# Editing a minibinder against MgC1q17

The target is the putative C1q domain containing protein MgC1q17, from Mytilus.

Target sequence: MLKFWLIHLLTLTNFCVADQIFNFGCDSNSYTEKPAFLAFVKQHLSIPNEQIIKFDDVETNIGNHYNPLSGVFTTPKEGLYVMGCMIMAHADNDVHYKWMKNDTLILNGYVAKTGNPNSQTQSFVISLKRGDLISITKTGGGNIYGGRYSYMSGYLLN

Starting binder sequence: SKYVSEEEFEEMGQEYMRKQFKAHGAYSGKEDGGYDFSKFSEEELQSMAQQFMNMIAERNKELQAQ

Structure prediction before any mutation:
């Protein structure tokens, strides 16, 4: 059973959203079916450990499967995805982070403190199923550099 | 059918909600109700619901392409 907020949304939007679902949501003026996104950290970010990093400055979001409010990419279809990030730390701290698939660790990341802003770039290919949630969680250290330095990206390879 | 059935819609919605809440530390893992809605603003909940509907729309395109 769906929870009350999803049921409430479905009740209010059943007509409009159902029309979109049942008629067709695809038109010739939009990107068709290849999910892809690129999002940046807008402001320098200080968040508690074990919280998802919200890349809230969206450049590309084909199909709107990346949610900048939650920081989660939700795969609309199965396939091979290319995922990537660059995390930059402020000069006076390090940053520890991890990529998560649902509640499963994909890989860890670490940006060492160097006395200057330091960064780490990661890129990987991963096989994903429909409805998988991909996110980056901060696990240690300090502030994450904003201003369109730190980013997260992904796309369906096919 | 060329559209997601009510059964599949409910199944997809339950799984989506469980995953989203768990990813944000808002799900206790109990089947009888472990969802902590207080971990989200109303705007965040609405955005998650909208993205679920986007996932449904992509599934419908998939079914219609078969």
């Amino acid at each position: 059973m769906l929870k009350f907020w999803l049921i409430h949304l479905l009740t209010l939007t059943n007509f409009c959203v159902a029309d979109q679902i049942f008629n067709f949501g695809c038109d010739s003026n939009s990107y068709t079916e290849k999910p892809a996104f690129l999002a940046f950290v807008k402001q320098h970010l200080s968040i508690p450990n074990e919280q998802i990093i919200k890349f809230d400055d969206v450049e590309t979001n084909i199909g709107n499967h990346y949610n900048p409010l939650s920081g989660v990419f939700t795969t609309p279809k199965e396939g091979l995805y290319v995922m990537g990030c660059m995390i930059m730390a402020h000069a006076d701290n390090d940053v520890h982070y991890k990529w998560m698939k649902n509640d499963t660790l994909i890989l860890n990341g670490y940006v060492a403190k160097t006395g200057n802003p330091n960064s780490q770039t990661q890129s990987f290919v991963i096989s994903l199923k429909r409805g998988d949630l991909i996110s980056i969680t901060k696990t240690g250290g300090g502030n994450i550099y904003g201003g369109r330095y730190s980013y997260m990206s992904g796309y369906l390879l096919n | 059918s060329k559209y997601v059935s009510e059964e599949e819609f409910e199944e997809m919605g339950q799984e989506y909600m469980r995953k989203q809440f768990k990813a944000h530390g808002a799900y206790s893992g109990k089947e009888d109700g472990g969802y902590d809605f207080s971990k989200f603003s109303e705007e965040e909940l609405q955005s998650m619901a909208q993205q679920f509907m986007n996932m449904i729309a992509e599934r419908n395109k998939e079914l219609q392409a078969q």

All structures and outcomes here are computed predictions, unconfirmed by experiment.

## Trial 1: H24Y

The starting design is the first template. Its His24, in helix 1, lies against target Ile52 and hydrogen-bonds to the backbone of Ser70. The H24Y variant is predicted to bind less avidly than the template and is dropped. Tyrosine keeps both interactions and also rests on Ser70, while binder Met53 loses target Leu10. The local contacts do not explain the decline.

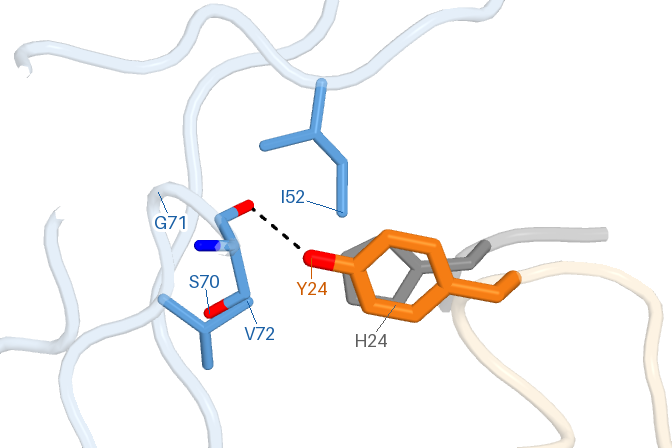
H24Y, with the old side chain in gray, the new one in orange, and target Ile52, Ser70, Gly71 and Val72 in blue. The close-ups each come from a single predicted structure, whose polar contacts are dashed; the text follows the consensus of the predictions, so the two can differ.

## Trial 2: E43Q

Binder Glu43, in helix 2, rests against target Leu69. Relative to the template, E43Q gives a poorer predicted binder and is discarded. Gln43 only grazes Leu69. Binder Glu44 picks up that leucine and Lys61 reaches target Tyr31, but contacts with target Trp5 and Leu10 are lost. Glutamine is close to glutamate in size, so the charge may help set the helix's position.

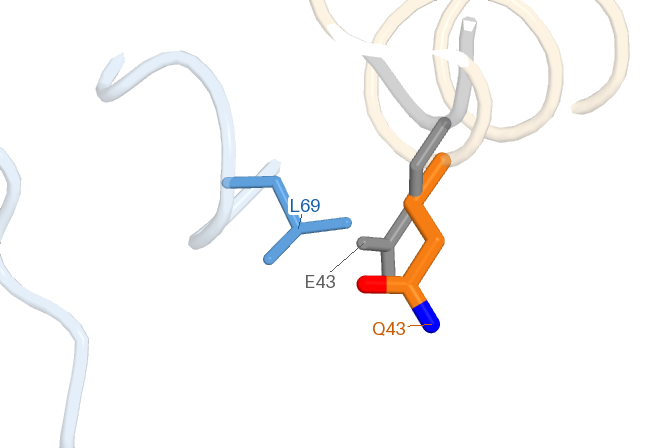
E43Q beside target Leu69.

## Trial 3: A23P

Binder Ala23, in helix 1, makes only faint contact with target Ile52 and Leu133. The takeaway for A23P is that predicted binding deteriorates sharply, so alanine stays. The variant cannot be placed reliably on the target. Proline lacks the amide hydrogen needed for helical hydrogen bonding and probably distorts helix 1.

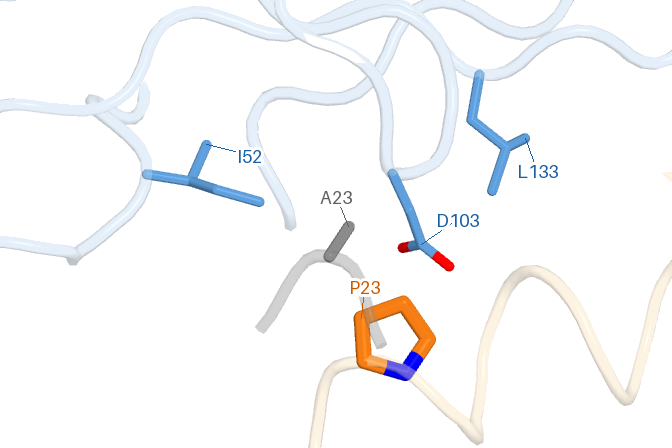
A23P with target Ile52, Asp103 and Leu133.

## Trial 4: Q14L

Binder Gln14, in helix 1, brushes target Met1 and Leu2. As a result of Q14L, predicted affinity is neither gained nor lost, and the template stands. Leu14 settles against Leu2 and binder Asn60 meets target Phe24, but contacts with target Trp5, Leu10 and Asn64 drop away. The gains and losses may cancel.

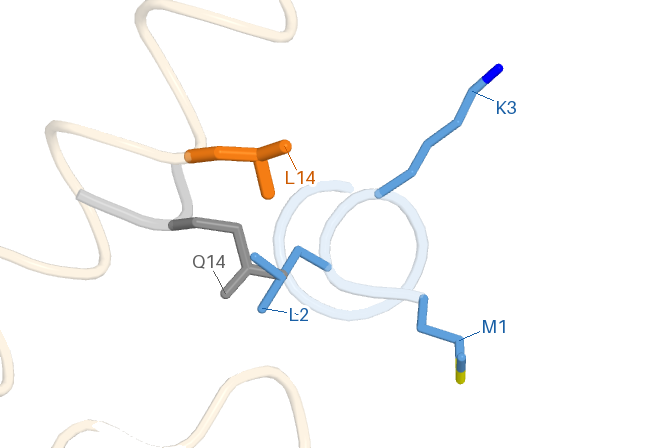
Q14L with target Met1, Leu2 and Lys3.

## Trial 5: N60M

Binder Asn60, in helix 2, has no consistent partner on the target. The N60M variant is expected to bind about as well as the template and is not kept. Methionine reaches target Phe24, binder Lys61 engages target Tyr31, and binder Leu45 shifts from target Trp5 to Leu9. The added contacts near this end of the helix appear to contribute little.

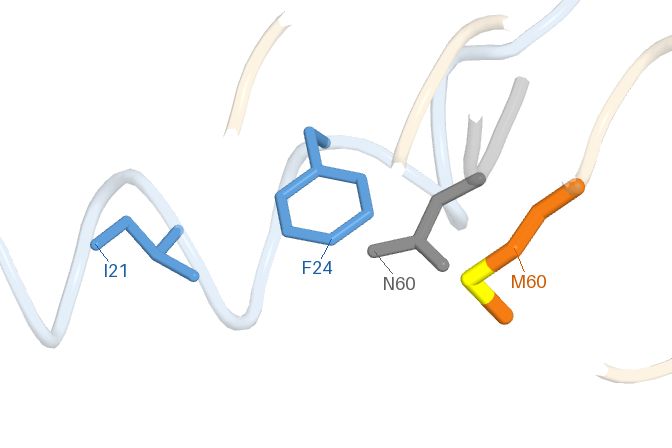
N60M with target Ile21 and Phe24.

## Trial 6: Y35I

Binder Tyr35 sits in the loop between the helices and makes no lasting target contact. Relative to the template, Y35I makes a poorer binder in the prediction, so tyrosine stays. Ile35 contacts target Trp5, and helix 2 gains contacts with target Leu9 and Thr13. However, binder Leu45 leaves Trp5 and Met17 leaves target Leu2. The tyrosine may support a loop shape that positions the helices.

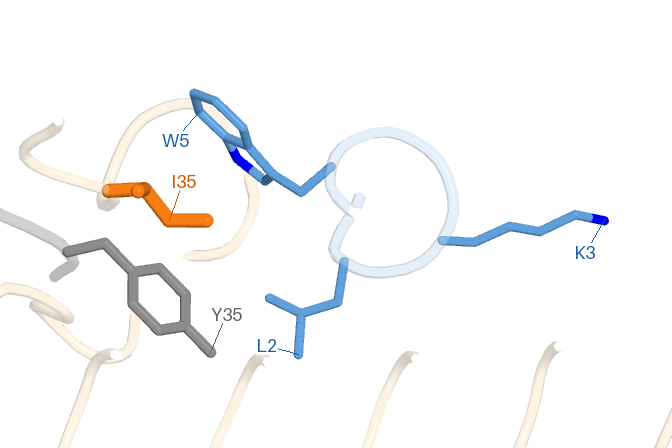
Y35I with target Leu2, Lys3 and Trp5.

## Trial 7: M55K

Binder Met55, in helix 2, sits loosely among target His65, Thr74, Thr75, Pro76 and Gly131. For M55K, the takeaway is that computed binding deteriorates greatly, and the edit is dropped. No dependable bound arrangement emerges. A plausible cause is the cost of partly burying a positive charge, especially near target Arg130.

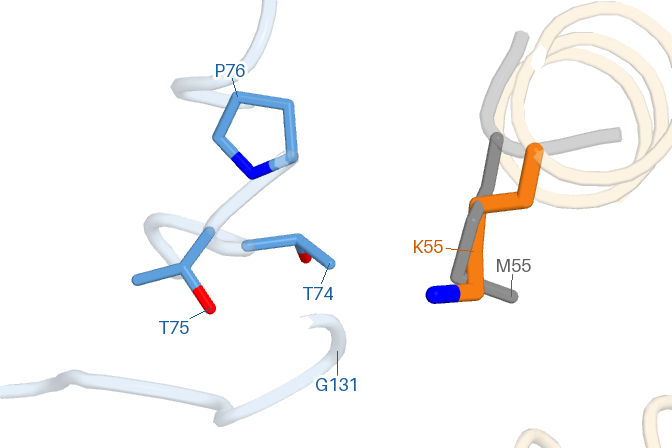
M55K with target Thr74, Thr75, Pro76 and Gly131.

## Trial 8: L45M

Binder Leu45, in helix 2, leans on target Trp5. With L45M, modelled affinity is essentially unchanged, and leucine stays. Met45 only skims the tryptophan. Contacts with target Leu10 and Asn64 are lost elsewhere, while binder Lys61 gains a hydrogen bond to target Ser30 and a contact with Tyr31, which may compensate.

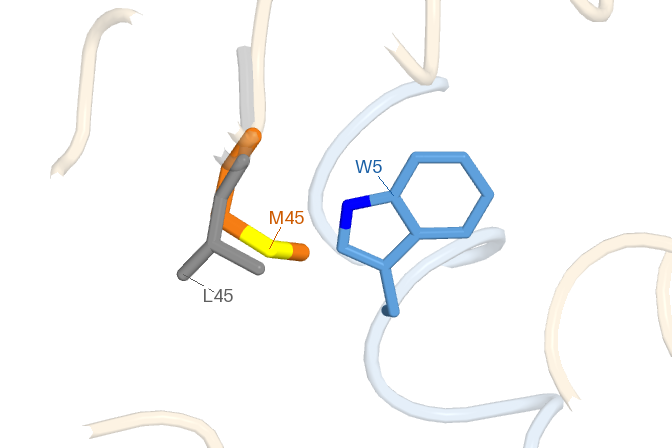
L45M beside target Trp5.

## Trial 9: E43S

The template still has Glu43 against target Leu69. The E43S variant is predicted to bind less avidly than the template and is set aside. Its placement is too uncertain for contacts to be read. Serine is short and favors helices less, but it also shares with glutamine the loss of negative charge, a possible common cause.

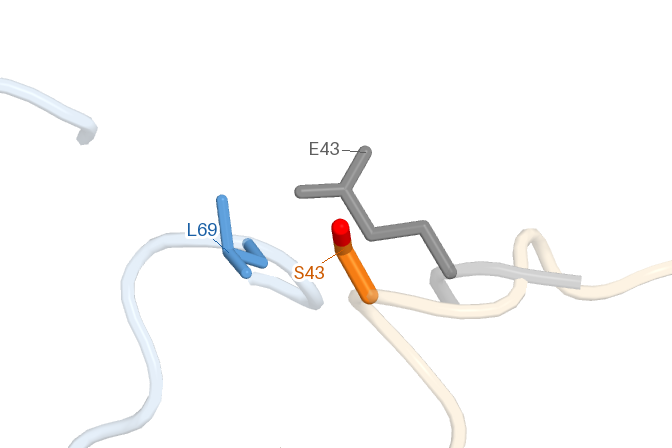
E43S beside target Leu69.

## Trial 10: M55L

Binder Met55 only lightly contacts the target patch around Thr74, Pro76 and Gly131. Relative to the template, M55L makes a better predicted binder, and this variant becomes the template. Leu55 nestles against target Thr74, Arg130 and Gly131, although binder Tyr16 leaves Thr74 and Asn54 loses its hydrogen bond to the backbone of target Asn64. A branched, nonpolar side chain seems to fill this site better than flexible methionine or charged lysine.

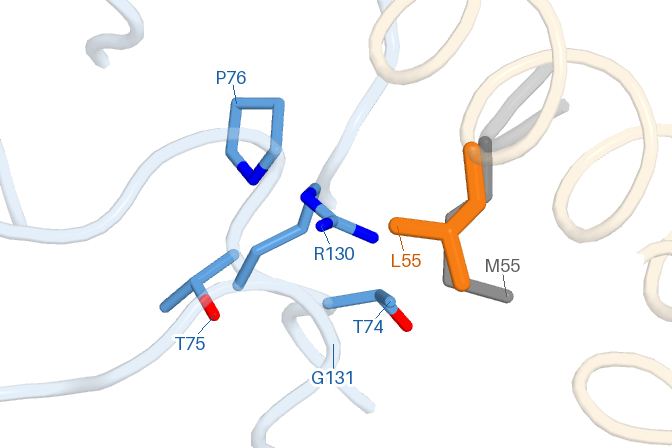
M55L with target Thr74, Thr75, Pro76, Arg130 and Gly131.

## Trial 11: Q14R

In the template carrying Leu55, binder Gln14 lies against target Leu2. The takeaway for Q14R is that predicted binding holds steady, and the edit is not carried forward. Arg14 makes only glancing contact with Leu2. Taken with Q14L, this suggests that the closeness of that contact matters little.

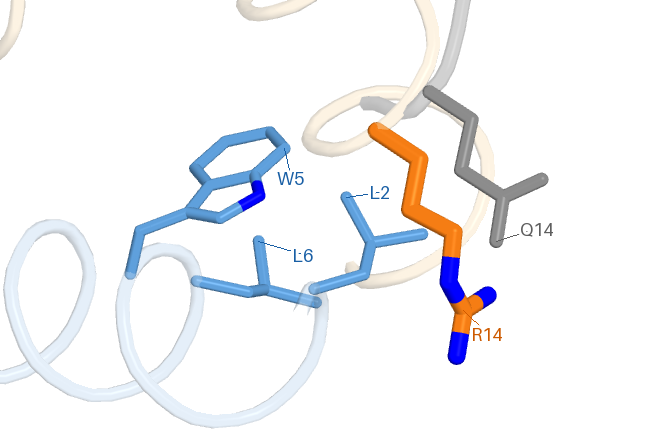
Q14R with target Leu2, Trp5 and Leu6.

## Trial 12: S47Q

Binder Ser47, in helix 2, hydrogen-bonds to target Asn67 and touches Leu69. As a result of S47Q, much predicted affinity is lost, so serine stays. Gln47 keeps the Leu69 contact but loses the hydrogen bond. Glutamine can form such bonds too, but its polar group probably extends too far to meet Asn67.

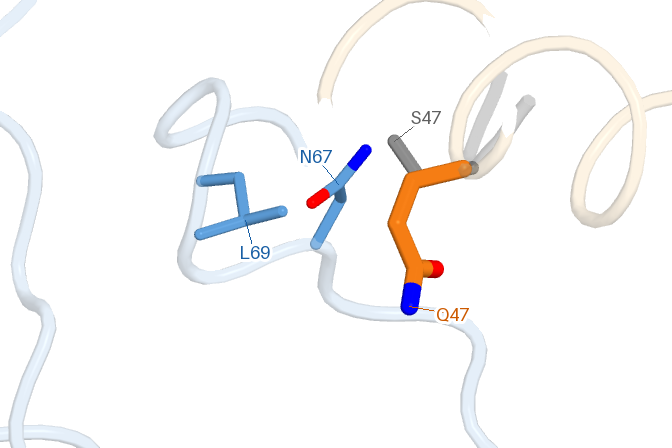
S47Q with target Asn67 and Leu69.

## Trial 13: H24F

Binder His24 still contacts target Ile52 and bonds to the Ser70 backbone. The H24F variant is expected to bind about as well as the template, which keeps histidine. Phe24 gives up the hydrogen bond and lies across target Ile52, Ser70 and Val72. Elsewhere, binder Gln50 meets target Phe15, and binder Asn54 regains its bond to target Asn64. These gains may offset the lost bond. Tyrosine's poorer showing could reflect its extra hydroxyl, though it is judged against a different template.

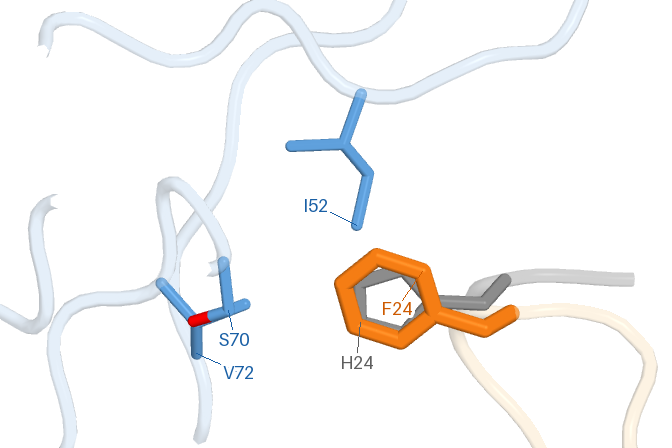
H24F with target Ile52, Ser70 and Val72.

## Trial 14: K19D

Binder Lys19, in helix 1, runs along target Asn102 and Leu133 and hydrogen-bonds to the Gly131 backbone. For K19D, modelled binding deteriorates severely, and lysine is retained. Asp19 keeps only Leu133, and binder Lys22 loses its close fit against target Asp103. Aspartate is short and cannot replace lysine as a hydrogen-bond donor, and nearby target Asp103 and Asp132 probably repel it.

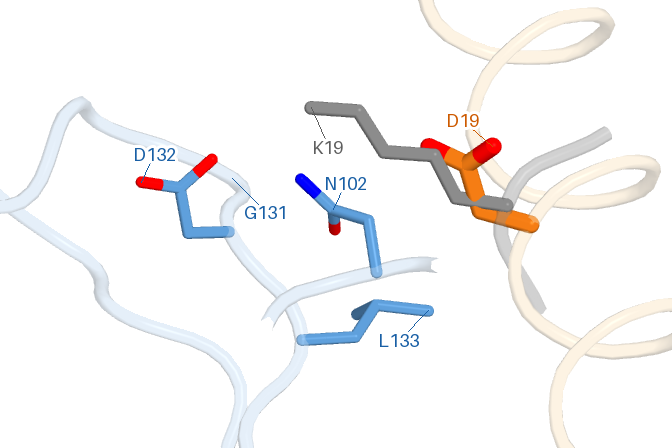
K19D with target Asn102, Gly131, Asp132 and Leu133.

## Trial 15: Q14N

Binder Gln14 remains in contact with target Leu2. With Q14N, computed affinity is neither gained nor lost, and the template is unchanged. The shorter amide still reaches Leu2, while binder Glu6 and Gln51 gain contacts with target Phe22 and His65, respectively. Position 14 appears tolerant of changes in size, polarity and charge.

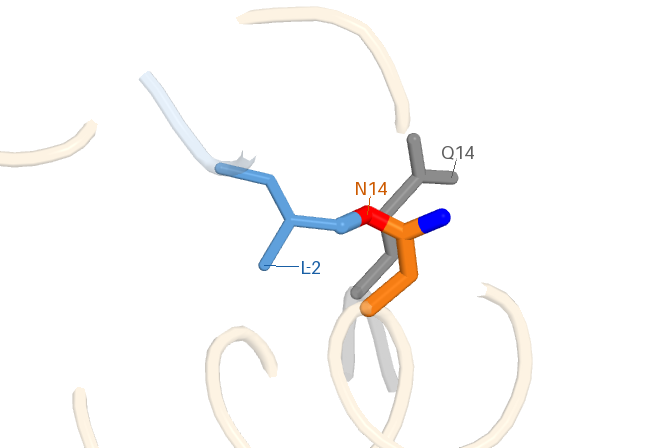
Q14N beside target Leu2.

## Trial 16: Q20M

Binder Gln20, in helix 1, rests on target Leu133. The Q20M variant is predicted to bind more avidly than the template and replaces it. Met20 spans target Val72 and Leu133, and binder Tyr16 now also meets Leu133. A nonpolar side chain of similar length probably suits these two aliphatic residues better than a polar amide does.

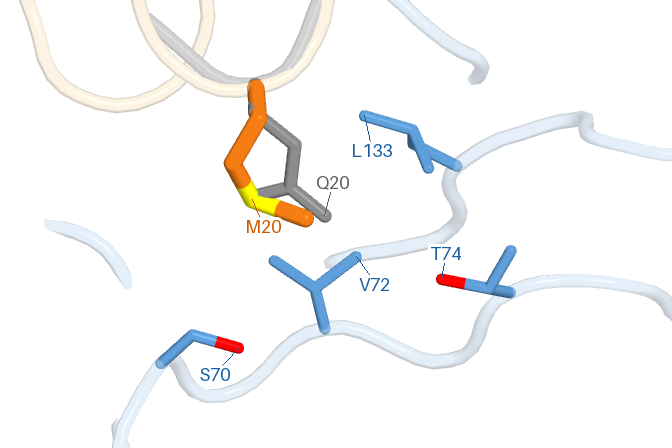
Q20M with target Ser70, Val72, Thr74 and Leu133.

## The resulting design: Q20M/M55L

The best design overall is Q20M/M55L. It is predicted to bind far better than the starting design, and its interface is modelled with confidence.

Final binder sequence: SKYVSEEEFEEMGQEYMRKMFKAHGAYSGKEDGGYDFSKFSEEELQSMAQQFMNLIAERNKELQAQ

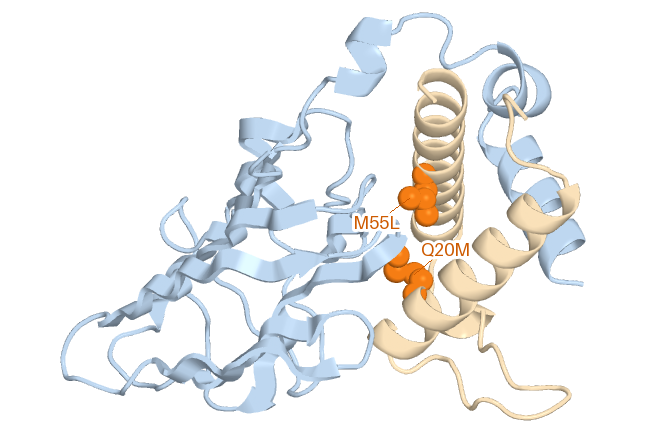
The whole final complex, with the target in pale blue, the binder in pale orange and the Q20M/M55L side chains as orange spheres.

## What this target wants from a binder

The predictions favor well-fitted nonpolar side chains at two binder positions: methionine at 20, bridging target Val72 and Leu133, and leucine at 55, against target Thr74, Arg130 and Gly131. They also favor keeping particular polar residues. Long, positive Lys19 reaches the backbone of target Gly131 in an acidic neighborhood, and small Ser47 bonds to target Asn67. Glu43, beside target Leu69, fares better than either neutral replacement.

Binder position 24 accepts histidine or phenylalanine against target Ile52, and position 45 accepts leucine or methionine. Positions 14 and 60 tolerate the edits tried, but added contact there brings no predicted gain.

The predictions most strongly disfavor proline at binder position 23, lysine at 55, aspartate at 19 and glutamine at 47. They also argue against tyrosine at 24 and against replacing the loop's Tyr35 with isoleucine, even though Tyr35 has no regular partner on the target.